# Design review: a minibinder against an excisionase family DNA-binding protein

The target is an excisionase family DNA-binding protein from Actinomycetes, and the sequence used here may be only one domain of it. The family takes its name from small proteins that help excise phage DNA from a host chromosome.

Target sequence: MTDATDAIDTEPWSRERIAALGPTTDVPTAASVLGIGAWTVYELIRRNEWDSTRVLRLGRRIRIPTQDLVRLLYALPVDEAPVVSAATTV

The site combines a greasy patch with a strongly basic one. On the target's helices, V27, P28, A38, W39 and Y42 offer mostly nonpolar surface, with E43 and R46 alongside. Two strand residues, R61 and R63, and the loop residue R60 add positive charge. The loop residues D26, G37 and G59 complete the site.

The binder is a 94-residue minibinder that meets this surface with its second and third helices and the loop between them. In the starting model, binder residues K39, F42, A43, A66 and L69 lie against the target's W39, while binder acids at 51, 54, 56, 59 and 67 pair with target arginines.

Starting binder sequence: SKRKKLLKKYLKKFEEVEKEFEKSKGDKNKQKALFSRLKDLFAIFLSEYLEIEDDDETDKKFDNIADKLNNSPEKEAKIVLREMKKLVIELLKQ

This is the structural model for those sequences.
Amino acid sequence: MTDATDAIDTEPWSRERIAALGPTTDVPTAASVLGIGAWTVYELIRRNEWDSTRVLRLGRRIRIPTQDLVRLLYALPVDEAPVVSAATTV
Amino acid sequence: SKRKKLLKKYLKKFEEVEKEFEKSKGDKNKQKALFSRLKDLFAIFLSEYLEIEDDDETDKKFDNIADKLNNSPEKEAKIVLREMKKLVIELLKQ
């Protein structure tokens, strides 16, 4: 019996799921949200080369605002004239 | 303790990666993927450890390992892995 769900999708990081993390999250979770390795995010922050989000340094703990993750993933598309109105009144 | 549970957890995880390196001898693609996985595992370990423990001398040792992970070729991954395990074992003795 072939199961149509054999190629199971990983549960996506929806806006709601990211918000459920709370106001901040840690580096490994932020990396998971962004679909990149935890090492990549950690190294960029360690080298002061991370510009994608704000970084909260609370002692030696590193926290990432979840609002910045939502902004990166769910910001509005590049602003373009609506297709309907761009067709003019012809 | 919470600290010791964390250290034992990650020592086991590092040992699992070490076994995978041994099983992948001669497979450059697997070795590359394992090295990437080791780097991620280290970053995750650091994140969890710093939630419960924070001291300057240990931070220096973590930075040394991070530098080696960043600068070492993948063929030296086992050397860096041994240093990670040595550090975790040393922390367990405290």

The poses described here, and every gain, loss or lack of change, are computational estimates rather than measurements. Each variant is compared with the running best, which at first is the starting design.

## 1. D54E

D54E, binder against the target: predicted to be essentially no change from the running best. Position 54 is in the loop after helix 2, where the aspartate packs against the target's R60 and forms a salt bridge with it. The glutamate keeps the charge but only grazes target residues L58 to R61. Other binder acids also pair with R60, which may be why the loss costs so little. The change is not carried forward.

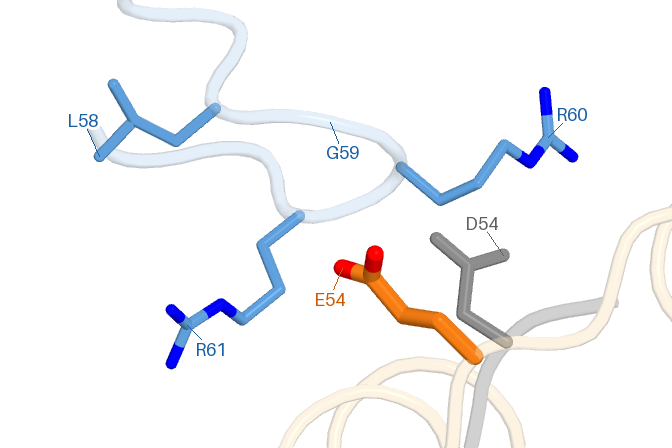
Close-up of D54E near target residues L58, G59, R60 and R61, with the old side chain in gray, the new one in orange and the target in blue. Only one of the repeated predictions is pictured each time, with dashes for its possible hydrogen bonds; the text follows the consensus of the predictions, so the two can differ.

## 2. K39L

K39L is evaluated for its effect on binding to the target, and the predicted call is unfavorable. Binder residue 39 is on helix 2, against the target's W39. Leucine still packs there, but binder A43 loses its contact with the target's Y42. Lysine's positive charge may suit the electron-rich tryptophan ring better than a plain nonpolar chain does. The running best keeps K39.

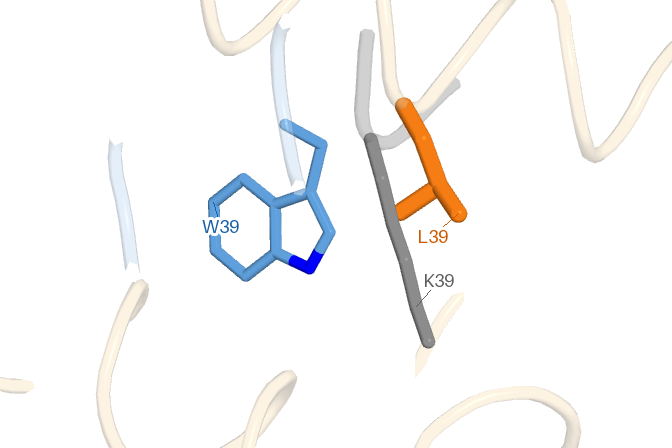
Close-up of K39L beside the target's W39.

## 3. E51A

Mutant E51A; target binding is predicted to be diminished. On helix 2, binder E51 packs against the target's R61 and forms salt bridges with R61 and R63. Alanine keeps only a slight contact with R61. The likely reason is the lost negative charge, which leaves two arginines without this partner. E51 stays in the running best.

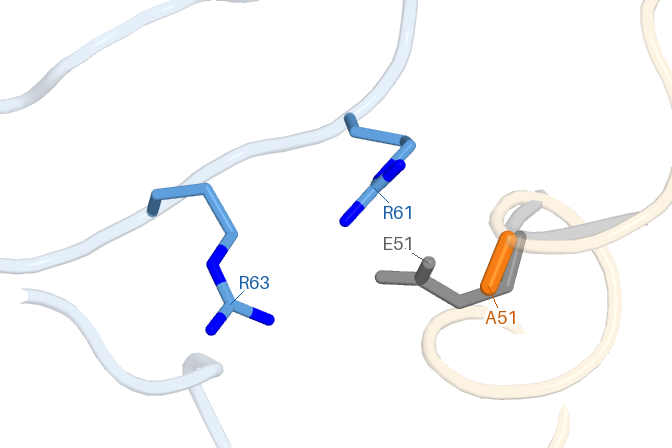
Close-up of E51A with the target's R61 and R63.

## 4. E51S

E51S, binder against the target: a predicted regression from the running best. This variant puts a small polar residue where the previous one puts a small nonpolar one. The serine's backbone hydrogen-bonds to the target's R61, but both salt bridges made by the glutamate are gone. Polarity without charge seems a poor substitute beside two arginines. The running best is unchanged.

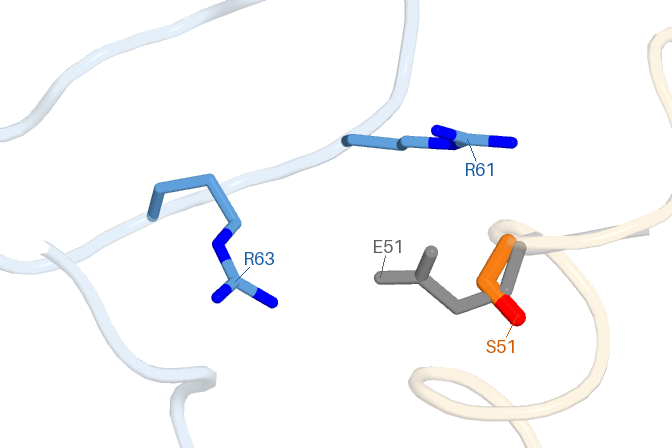
Close-up of E51S with the target's R61 and R63.

## 5. F42D

F42D is evaluated for its effect on binding to the target, and the predicted call is strongly unfavorable. Binder F42, on helix 2, packs its aromatic ring against the target's W39. With aspartate the model no longer settles on a trustworthy pose, so no new contacts can be read. A charged side chain is probably a bad match for this nonpolar, aromatic spot. F42 is retained.

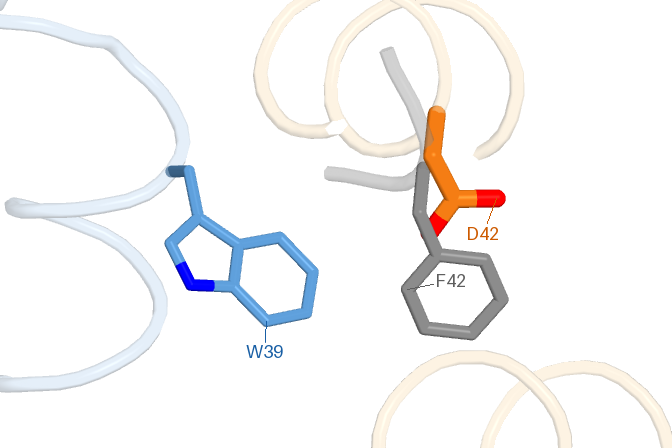
Close-up of F42D near the target's W39.

## 6. F42M and E51M

Mutant F42M with E51M; target binding is predicted to be greatly diminished. Both changes are on helix 2, one at the ring facing the target's W39 and the other at the acid pairing with the target's R61 and R63. The pose is again unreliable. The pair removes an aromatic ring and a negative charge together, and either loss could contribute; this variant cannot divide the blame. Neither change is kept.

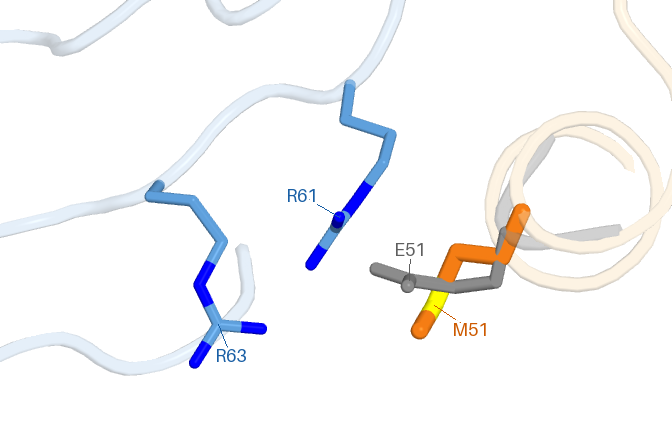
Close-up of E51M, laid onto the earlier design's pose, with the target's R61 and R63.

## 7. S47H

S47H, binder against the target: a large predicted regression from the running best. Binder S47 is a small helix 2 residue resting on the target's P28. Histidine leaves no pose firm enough to interpret. Its greater bulk may be hard to fit where serine sits close to the target, though the contacts cannot confirm this. The serine stays.

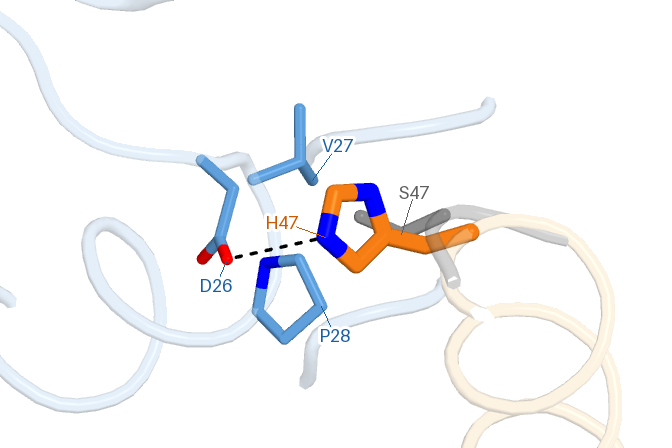
Close-up of S47H near target residues D26, V27 and P28.

## 8. I44T and E48R

I44T with E48R is evaluated for its effect on binding to the target, and the predicted call is favorable. Both positions are on helix 2. Threonine 44 still packs against the target's P28, as isoleucine did. Glutamate 48 had no steady contact, whereas arginine 48 lightly touches the target's D3. Opposite charges there may help, but the two changes arrive together and the gain cannot be assigned to either. Both are carried forward, making this the new running best.

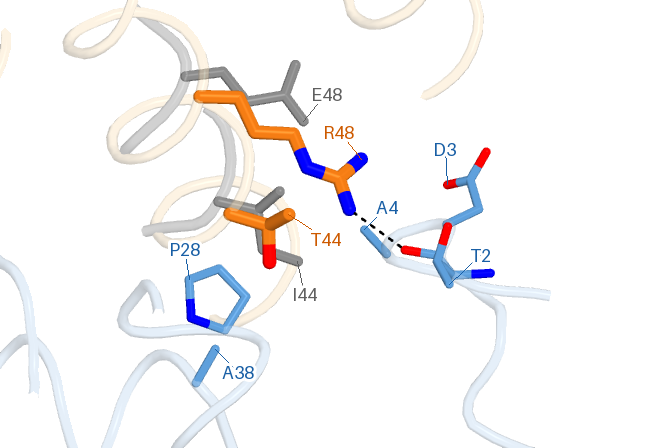
Close-up of I44T and E48R with target residues T2, D3, A4, P28 and A38.

## 9. K39L and N70Q

Mutant K39L with N70Q; target binding is predicted to be diminished. Binder residue 39 again packs against the target's W39 as leucine. On helix 3, residue 70 makes the same light contacts with the target's W39, E43 and R47 whether it is asparagine or glutamine. Binder D54 also loses its packing on the target's R60. K39L is unfavorable alone in the earlier background, so it may account for the drop, while the effect of N70Q remains unknown. Neither change is kept.

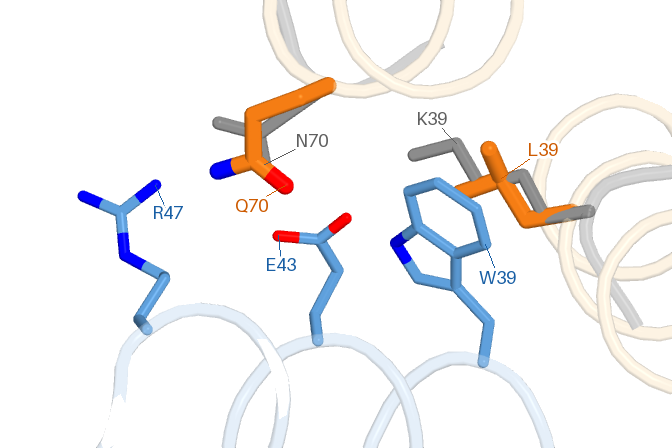
Close-up of K39L and N70Q with the target's W39, E43 and R47.

## 10. D63E

D63E, binder against the target: essentially no change from the running best is predicted. Binder D63, on helix 3, forms a salt bridge with the target's R46 and a hydrogen bond to it through its own backbone. Glutamate retains the salt bridge but not the backbone bond. Keeping the negative charge is probably what matters most here. The running best retains aspartate.

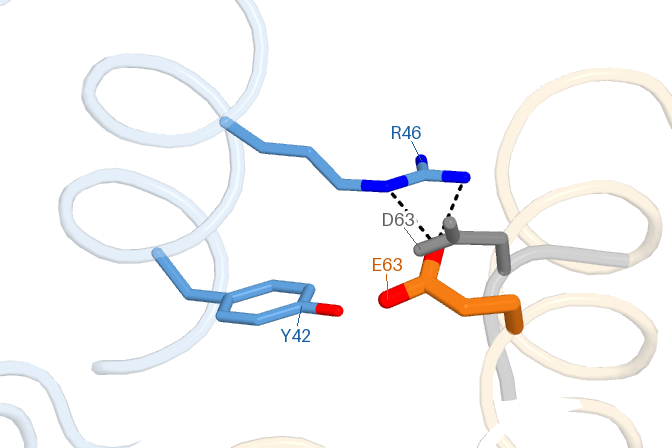
Close-up of D63E near the target's Y42 and R46.

## 11. D40F and L50I

D40F with L50I is evaluated for its effect on binding to the target, and the predicted call is strongly unfavorable. Both residues are on helix 2. The side chain of binder D40 hydrogen-bonds to the backbone of the target's A38 and W39, and binder L50 packs on the target's R60. The altered design gives no dependable pose. Phenylalanine cannot make the aspartate's side-chain hydrogen bonds, a plausible cause, but L50I may also contribute. Both changes are dropped.

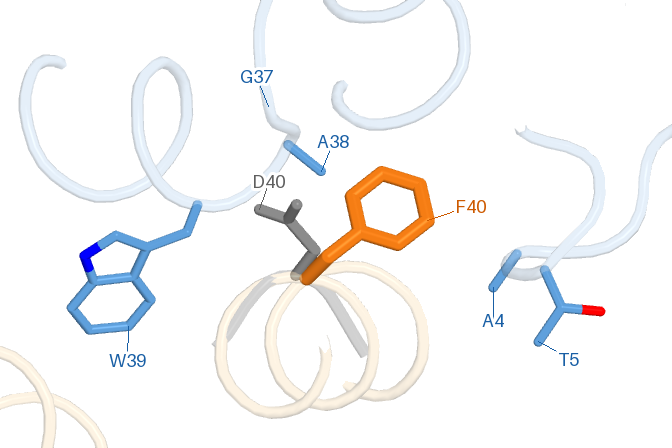
Close-up of D40F, laid onto the earlier design's pose, with target residues A4, T5, G37, A38 and W39.

## 12. K39M

Mutant K39M; target binding is predicted to be greatly diminished. Methionine still packs against the target's W39, and binder N70 gains a hydrogen bond to the target's E43. Neither rescues the design. As with leucine, the missing positive charge may be the problem, though the contacts do not explain why methionine fares so badly. Lysine stays at 39.

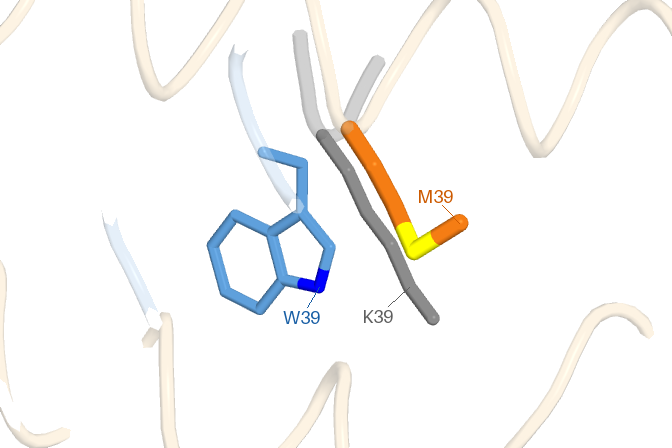
Close-up of K39M beside the target's W39.

## 13. K39E

K39E, binder against the target: a large predicted regression from the running best. Glutamate remains packed against the target's W39, so the listed contact is the same as lysine's. What differs is the charge, now reversed, and a negative group is likely to be less welcome against the tryptophan ring. The running best is unchanged.

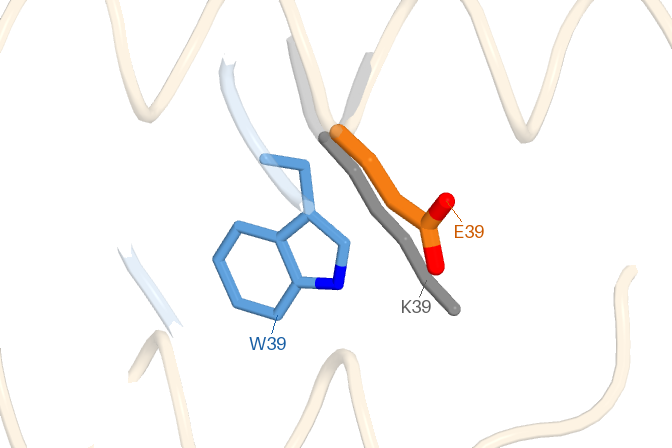
Close-up of K39E beside the target's W39.

## 14. L50I and D56S

L50I with D56S is evaluated for its effect on binding to the target, and the predicted call is unfavorable. Isoleucine 50, on helix 2, only brushes the target's R60 and R61, where leucine packs on R60. Serine 56, at helix 3, barely meets R60, where aspartate forms a salt bridge. Losing that charge pairing may hurt, but the weaker packing at 50 is an equally open explanation. Neither change is carried forward.

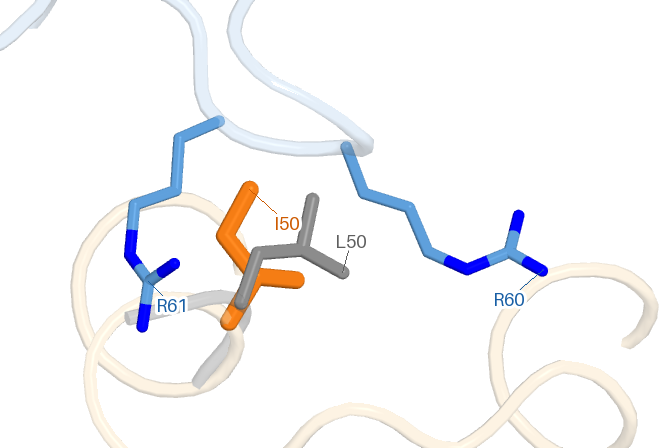
Close-up of L50I with the target's R60 and R61.

## 15. D40K

Mutant D40K; target binding is predicted to be greatly diminished. This variant tests position 40 by itself. The aspartate packs on the target's G37 and hydrogen-bonds through its side chain to the backbone of A38 and W39. With lysine, no pose is reliable. Swapping a negative side chain for a longer, positive one probably disrupts that arrangement. D40 is kept.

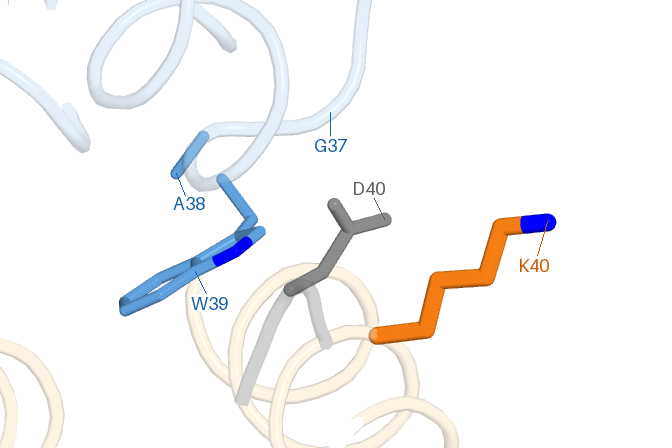
Close-up of D40K with the target's G37, A38 and W39.

## 16. L50Y

L50Y, binder against the target: a predicted improvement on the running best. Tyrosine 50 packs on the target's R60, as leucine did. Around it the charge pairing shifts: binder D63 gains a salt bridge with R60, while D54 and D56 lose theirs. An aromatic ring can pair well with an arginine's positive charge, which may explain the gain. L50Y joins I44T and E48R in the new running best.

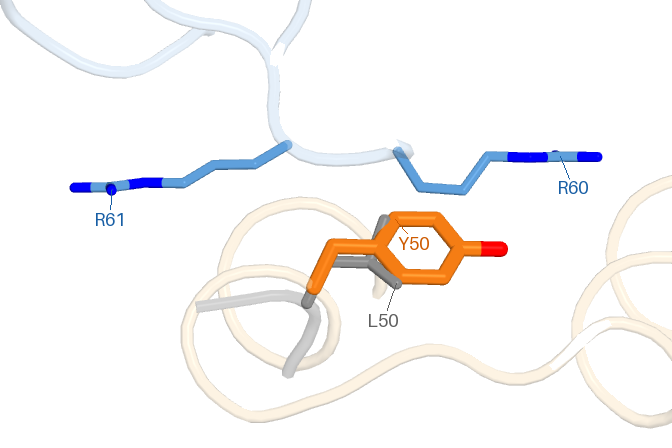
Close-up of L50Y with the target's R60 and R61.

## 17. L46M and N70K

L46M with N70K is evaluated for its effect on binding to the target, and the predicted call is unfavorable. Methionine 46, on helix 2, still packs on the target's Y42. On helix 3, asparagine 70 hydrogen-bonds to the target's R47, but lysine 70 places like charge close to it. That repulsion is a reasonable suspect, although L46M is not tested separately. Binder R48 gains a salt bridge with the target's D3, without reversing the result. Both changes are dropped.

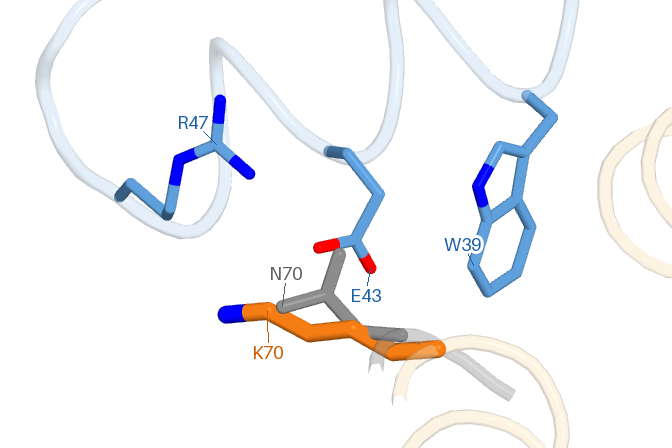
Close-up of N70K with the target's W39, E43 and R47.

## 18. N70A

Mutant N70A; target binding is predicted to be enhanced. Alanine gives up the asparagine's hydrogen bond to the target's R47 and packs against the target's W39 instead. A small nonpolar side chain probably suits the tryptophan better than a polar one. N70A is carried forward and sets a new running best.

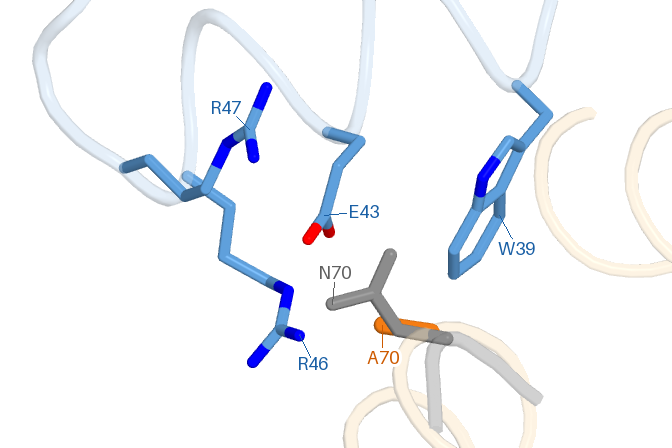
Close-up of N70A with the target's W39, E43, R46 and R47.

## The overall best

The best design overall is this one, carrying I44T, E48R, L50Y and N70A. It is predicted to be far better than the starting design, and its modelled interface is confident. Whether it binds in reality is unknown.

Final binder sequence: SKRKKLLKKYLKKFEEVEKEFEKSKGDKNKQKALFSRLKDLFATFLSRYYEIEDDDETDKKFDNIADKLANSPEKEAKIVLREMKKLVIELLKQ

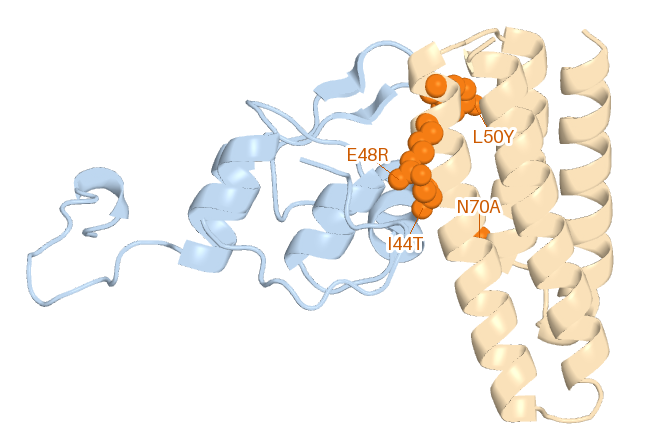
The whole final complex, with the target in pale blue, the binder in pale orange and the side chains that differ from the start shown as orange spheres.

## What this target wants from a binder

The predictions favor a helix that covers the target's W39 with a mixed set of side chains. Position 42 calls for an aromatic residue: aspartate fares far worse, as does methionine when paired with E51M. Position 39 favors lysine over leucine, methionine or glutamate, even though all of them touch the tryptophan. Contact alone is therefore a poor guide there. Position 70 favors small, nonpolar alanine; lysine and glutamine appear only in losing pairs, so their own effects remain uncertain.

Beside the target's backbone at A38 and W39, position 40 should stay aspartate. Lysine alone is strongly unfavorable, and phenylalanine fails alongside L50I. Position 47, against P28, favors small serine over histidine. Threonine at 44 and arginine at 48 are worth keeping together, since their separate contributions are unknown.

Toward the target's arginines, the binder needs negative charge, above all at 51, where alanine and serine both lose ground. Positions 54 and 63 tolerate either acid. The acids at 59 and 67 also form salt bridges in the final model, but no variant tests them. Position 50 favors tyrosine over leucine against R60, while isoleucine appears only in losing pairs.

The changes to avoid are removing the acid at 51, placing a negative charge against W39 at 39 or 42, and altering D40. Adding positive charge near R47 also looks risky, though that evidence comes from a paired change.